# A nanobody against a MarR family regulator

The target was a MarR family DNA-binding transcriptional regulator from Litchfieldia.

Target sequence: MNSKLNQNFRLNNYTISYEQWQVLSRLYEQDGLTQSQLAIKIERDQGSISRLIDNMLKQELVTRQSNENDRRINHIYLTDLSKNIREDLEKLALKTISQATQNMSKEQLQTCLQMLDQIRDNLE

Starting nanobody, numbered sequentially along the chain: QVQLVESGGGLVQAEGSLRLSCLVSGDVSNFIAIGWYRQAPGKQREFVARILGNGKALYADSVRGRFTISKDNSKKTLYLQMGSLQPEDTAVYYCRLISDLAYWGQGTQVTVSS

Computed backbone of the complex, before any changes:
């Protein structure tokens, strides 16, 4: 799924990786998340999230603001550019999901999701 | 390496027209956005127009209807056709490419006399 998502982005001339999409999708849901909150939500360690955010800053996909009360806390915000491309990225992500779930019933998909949730719960 | 070289700036009378060009060198097959920004004396650099990876053109409100952005992939050139120019359009105009990295050109001066 991840390589197909990257392929669909590239076929539409976007150089957005799956990892960058993970960050953007979380910020589209709730802008201003901290780097620590993003690391938890996309299941990455602090070092890898820091490198990803630094690259996205250079691409002007996000901005970073230090918290007023604790300069060690950084809030991550969408830019006008990342807002401009949101609809296209969401459509491409939905296309990838549709391709991945082709010939699967809603019952099959629900069962698959329940099984994945059980695996996650067992490992907690 | 990617380099951006702007040209086409100059002095023009109010209500006149100019066409800016940005030659893109290097291997750029995909991009998030390519466009134009400008900086007037004493002001911050501001967005003018951009083309997204899907081909959609977007414009700042101050230039919508007067400026047209386009690109020629075979010549690797981005254009800004500026019409109905006003003294307020006086600025250094910069080409901007955002792909895996973000790049600026060195800028070209546009001066609109009243």
């Amino acid at each position: 799924m991840n390589s197909k998502l990257n392929q669909n982005f590239r076929l539409n001339n976007y150089t957005i990786s799956y990892e960058q999409w993970q960050v953007l999708s979380r910020l589209y849901e709730q802008d201003g998340l901290t780097q620590s909150q993003l690391a938890i939500k996309i299941e990455r360690d602090q070092g890898s999230i820091s490198r990803l955010i630094d690259n996205m800053l250079k691409q002007e996909l996000v901005t970073r603001q230090s918290n007023e009360n604790d300069r060690r806390i950084n809030h991550i915000y969408l830019t006008d550019l990342s807002k401009n491309i949101r609809e296209d990225l969401e459509k491409l992500a939905l296309k990838t999901i549709s391709q991945a779930t082709q010939n699967m019933s809603k019952e099959q998909l629900q069962t698959c999701l329940q099984m994945l949730d059980q695996i996650r719960d067992n490992l907690e | 390496q990617v380099q951006l070289v702007e040209s086409g700036g100059g002095l023009v009378q109010a209500e006149g027209s100019l066409r800016l060009s940005c030659l893109v060198s290097g291997d750029v097959s995909n991009f998030i956005a390519i466009g134009w920004y400008r900086q007037a004396p004493g002001k911050q650099r501001e967005f003018v127009a951009r083309i997204l990876g899907n081909g959609k053109a977007l414009y700042a409100d101050s230039v919508r209807g007067r400026f047209t952005i386009s690109k020629d992939n075979s010549k690797k050139t981005l254009y800004l056709q500026m019409g109905s120019l006003q003294p307020e359009d006086t600025a250094v105009y910069y080409c901007r490419l955002i792909s895996d990295l973000a790049y600026w050109g060195q800028g070209t001066q546009v001066t609109v006399s009243s």

All structures and shifts in binding described here were predicted by computation, and none was measured.

## Trial 1: G53S

The nanobody bearing G53S was predicted to engage the target less tightly than the starting design, which remained the working design. G53, in CDR2, had only grazed target residues N12, N13 and Y14, yet with serine the complex could not be modelled reliably. There may be little room for a side chain here.

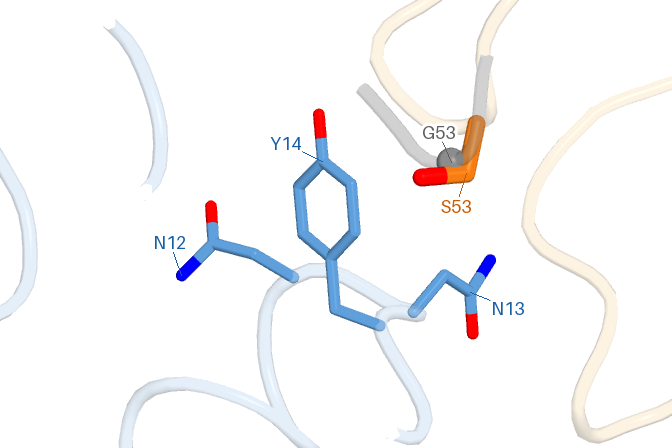
G53S beside target N12, N13 and Y14, with the old side chain gray, the new one orange and target residues blue. These views use one predicted model apiece and draw its polar contacts as dashes; the text counts only contacts that most of the models share.

## Trial 2: I98R

I98R likely made a far looser binder and was dropped. In CDR3, I98 had rested against target Q59, E60 and L81, whereas the arginine variant found no convincing placement. Despite the nearby glutamate, a charged group probably suits this partly hydrophobic spot poorly.

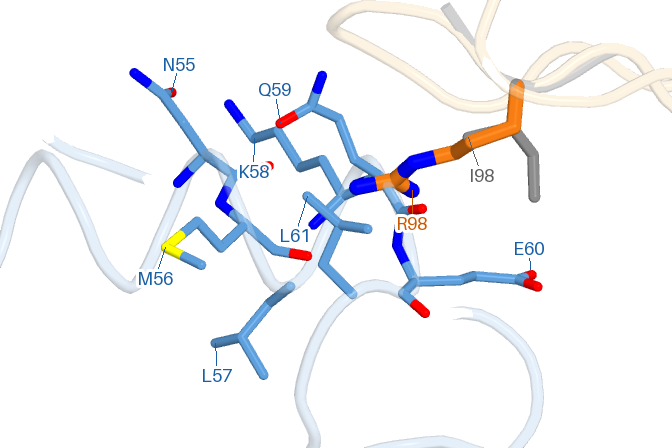
I98R laid onto the earlier design's pose, near target Q59, E60 and L61.

## Trial 3: I32L and R50L

Against the working design, the I32L and R50L variant was computed to bind much more weakly. CDR1's I32 had nestled among target I16, L61 and L81, while CDR2's R50 lay against L81 and hydrogen-bonded to N84. Leucine alters the first residue's shape and cannot make the second's bond. The variant's position was uncertain, and either change could be responsible. Neither was kept.

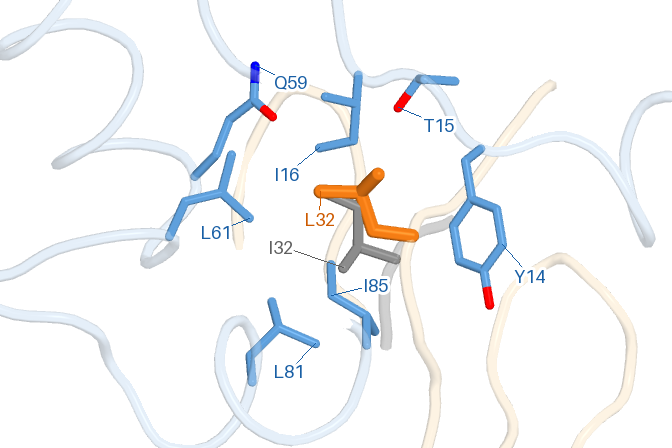
I32L among target I16, L61, L81 and I85.

## Trial 4: N30L and A102L

With N30L and A102L, the nanobody was expected to associate about as readily as the working design, which stayed in place. Glancing contacts became firmer, with L30 against target R10 and N13, and L102 against target K58 and Q59. Elsewhere, the binder's R50 traded its hydrogen bond to target N84 for a salt bridge with E60, and its I98 left target L81. Gains and losses may have cancelled.

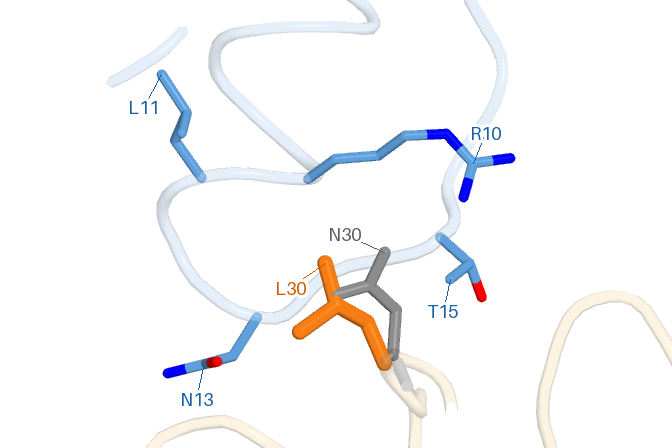
N30L near target R10, L11, N13 and T15.

## Trial 5: S99R

The S99R nanobody was predicted to hold the target about as tightly as the working design, and was not adopted. Arginine preserved this CDR3 position's backbone hydrogen bonds to target T15 and Q59 and added some contact with T15. The main chain seemed to matter more than the side chain.

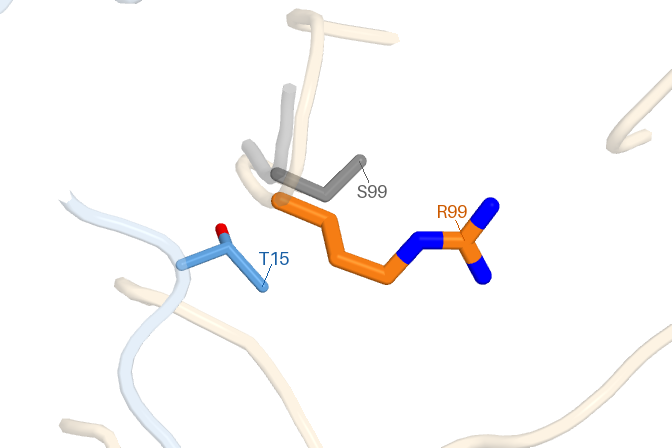
S99R next to target T15.

## Trial 6: N54S

N54S gave a likely tighter binder and became the working design. In CDR2, N54 had leaned on target D88 and hydrogen-bonded to it. Serine retained a bond to D88 and also met target Y14, through close contact and a backbone hydrogen bond. The shorter polar side chain may have let the loop settle between the two.

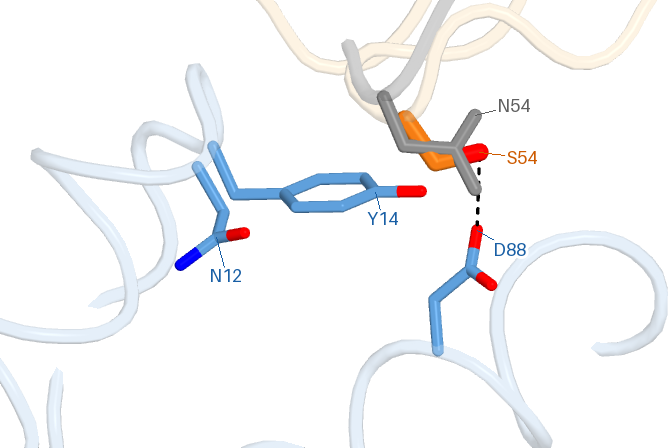
N54S with target N12, Y14 and D88.

## Trial 7: G53R

Compared with the new working design, G53R was modelled as the weaker binder and was set aside. Arginine pressed against target N13 and Y14, which glycine had only brushed. However, the binder's F31 lost its backbone bond to N13, its I32 left target L61, and its S54 no longer rested on Y14. Taken with G53S, this suggests that the loop needs glycine's small size or backbone freedom.

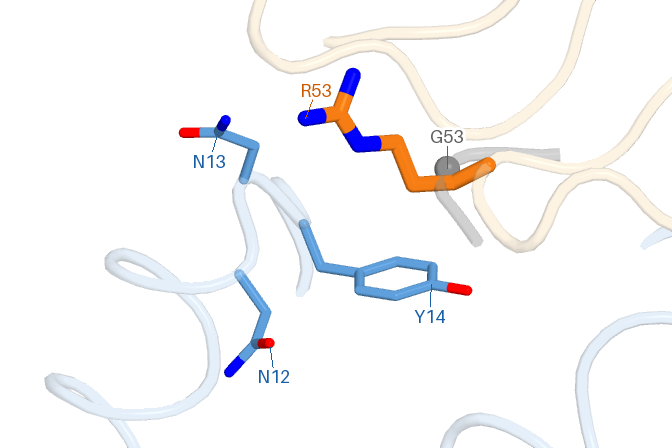
G53R beside target N12, N13 and Y14.

## Trial 8: L52A

The L52A variant was expected to associate far less readily than the working design and was discarded. L52, in CDR2, had covered N84 and I85 on a target helix, and with alanine no dependable binding arrangement emerged. A methyl group is probably too short to bury that surface.

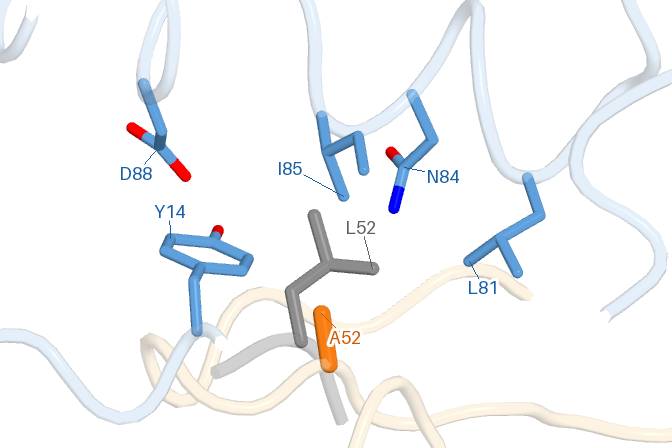
L52A facing target Y14, L81, N84, I85 and D88.

## Trial 9: D100P

Bearing D100P, the nanobody was predicted to engage less tightly, so D100 stayed. Its backbone hydrogen bond to target T15 gave way to one with Q59. The binder's S99 also lost its bond to T15, and its I98 slipped off target L81. Proline, being rigid and lacking an amide hydrogen, may have distorted this stretch of CDR3.

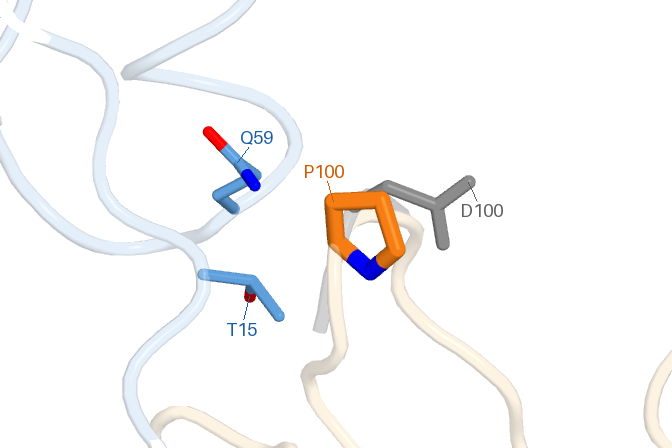
D100P with target T15 and Q59.

## Trial 10: S99P and D100L

S99P with D100L likely loosened binding greatly, and both were dropped. Each original residue had made a backbone hydrogen bond to target T15, and S99 another to Q59. The variant could not be placed with confidence. Proline may again have disturbed the main chain, though the leucine's share is unknown.

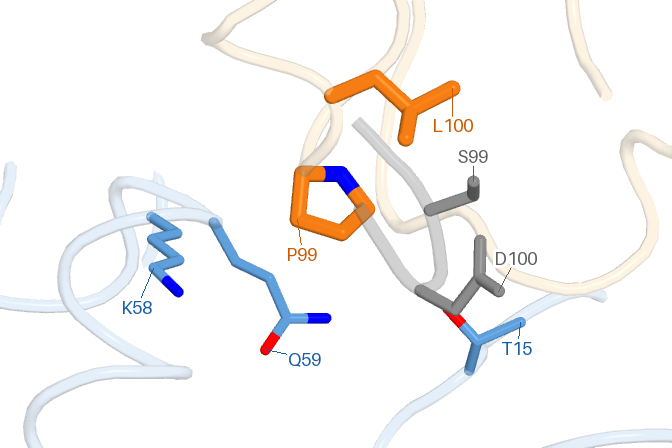
S99P and D100L laid onto the earlier design's pose, near target T15, K58 and Q59.

## Trial 11: F31D

Set against the working design, F31D was computed to bind much more weakly and was not retained. F31 had paired its backbone with that of target N13, and the aspartate variant had no reliable placement. That bond alone does not explain the result, since aspartate has the same backbone. The ring may support CDR1's shape, or a charge may be unwelcome.

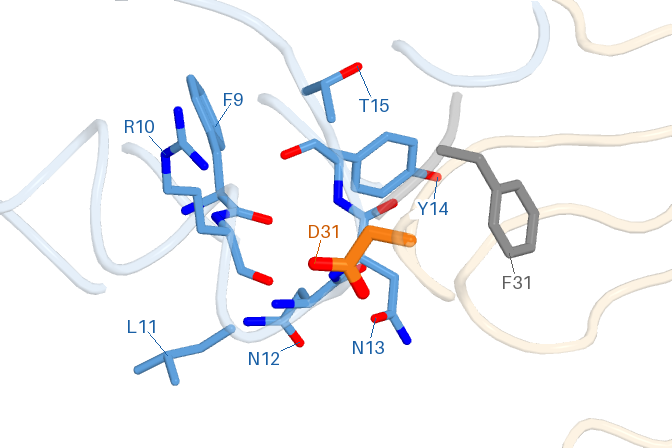
F31D laid onto the earlier design's pose, along target F9 to T15.

## Trial 12: K56Y

With K56Y, the nanobody was expected to associate less readily, and the lysine was kept. From CDR2, K56 had formed salt bridges with target E87 and D88, whereas tyrosine made no lasting contact. This acidic stretch of helix appears to favor a positive partner.

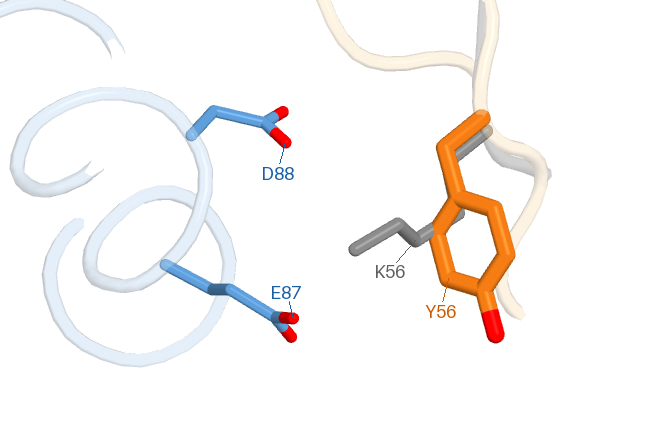
K56Y opposite target E87 and D88.

## Trial 13: F31Y

The F31Y nanobody was predicted to bind about as tightly as the working design, which was left unchanged. Tyrosine only skimmed target N13 and Y14, and the backbone bond to N13 disappeared. Alongside F31D, this suggests that an uncharged ring mattered more than that bond.

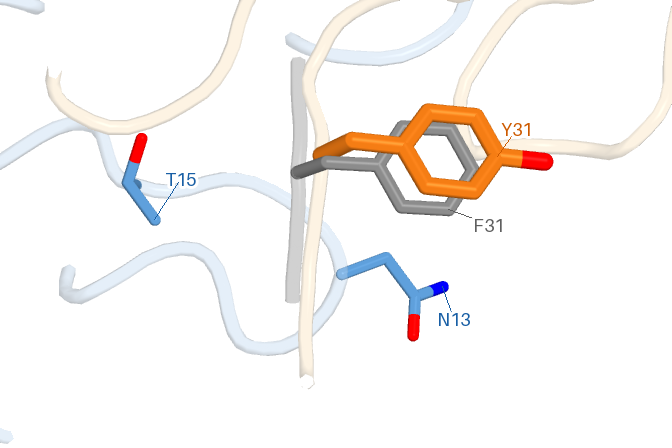
F31Y near target N13 and T15.

## Trial 14: I98F

I98F produced a likely tighter binder and was carried forward. Phenylalanine gave up isoleucine's contact with target Q59 but stayed against E60 and L81. CDR1 rearranged too, as its N30 and F31 exchanged contacts with target N13 for hydrogen bonds to T15. The broad nonpolar ring may cover this patch better, though the shift in CDR1 could also have contributed.

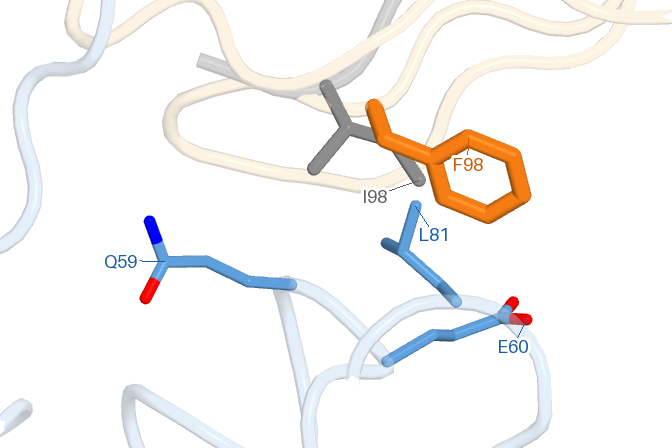
I98F against target Q59, E60 and L81.

## Trial 15: A57L and F98I

Relative to the working design, A57L with F98I was modelled as weaker, and neither was kept. Binder position 57 had no persistent target contact with either side chain. The restored I98 touched target Q59 and L81 but not E60, and CDR1 lost its new bonds to target T15. Removing the ring is the plausible cause, given the previous trial, but A57L was not tested alone.

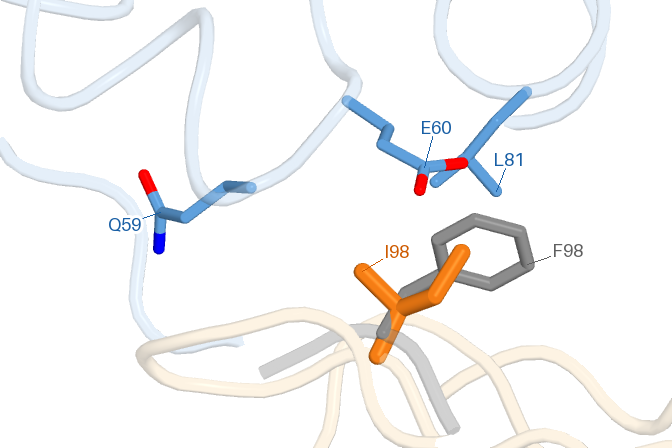
F98I against target Q59, E60 and L81.

## Trial 16: A102G

The A102G variant was expected to associate less readily, so alanine remained. In the working design, CDR3's A102 paired its backbone with target K58 and rested on E60, while glycine only grazed both. Losing the methyl group probably removed contact and made the loop floppier.

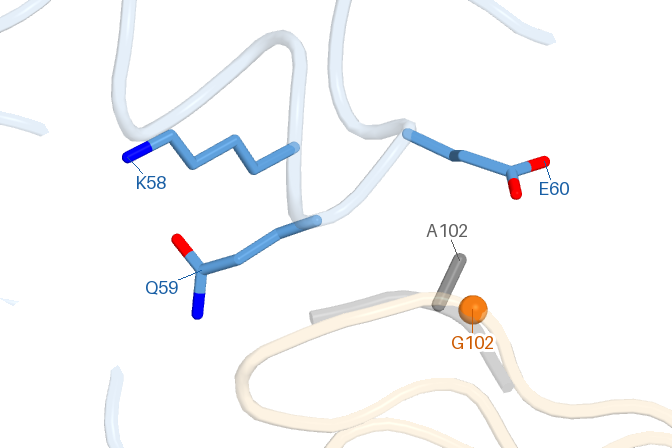
A102G beside target K58, Q59 and E60.

## Trial 17: A57L and L58V

The nanobody bearing A57L and L58V was predicted to engage the target more tightly, and both changes entered the working design. L57 still had no steady partner, and V58 lay against target N84 as leucine had. The binder's R50 gained contact with target L81, while its N30 and F31 each lost a hydrogen bond to T15. These contacts do not clearly explain the gain, and neither change can be credited alone.

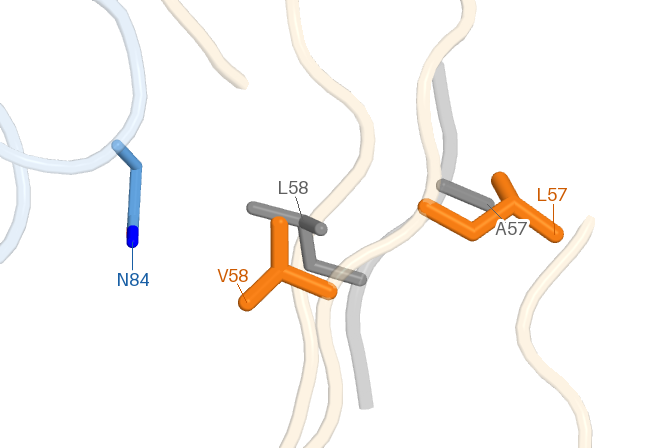
L58V and A57L, with target N84.

## The final design

The best design combined N54S, A57L, L58V and I98F. It was predicted to bind far better than the start, with moderate confidence in the modelled interface.

Final sequence: QVQLVESGGGLVQAEGSLRLSCLVSGDVSNFIAIGWYRQAPGKQREFVARILGSGKLVYADSVRGRFTISKDNSKKTLYLQMGSLQPEDTAVYYCRLFSDLAYWGQGTQVTVSS

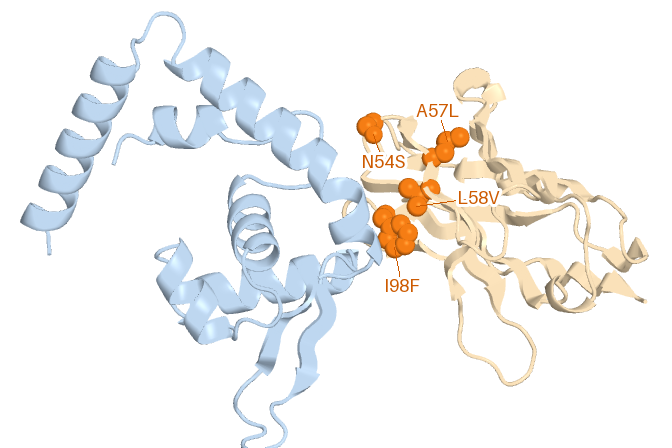
The whole final complex, with the target pale blue, the binder pale orange and side chains that differ from the start as orange spheres.

## What this target wants

The predictions favor nonpolar cover for the target's I16, L61, L81 and I85 patch, supplied by the binder's I32, L52 and F98. Position 52 did better with leucine than alanine, and position 98 preferred phenylalanine to isoleucine.

Around that core, they favor polar partners: binder K56 for target E87, a small hydrogen-bonding S54 for D88, R50 for N84 and R96 for E60, although R96 was never varied. The binder's S99 and A102 add backbone bonds to target Q59 and K58. The models also support glycine at binder position 53, an aromatic ring at 31, and the L57 and V58 pair.

They disfavor a side chain at 53, arginine at 98, aspartate at 31, loss of the charge at 56, glycine at 102, and proline at 100 and possibly 99. Extra contact at the rim brought no predicted gain by itself, so the existing contacts are worth protecting first.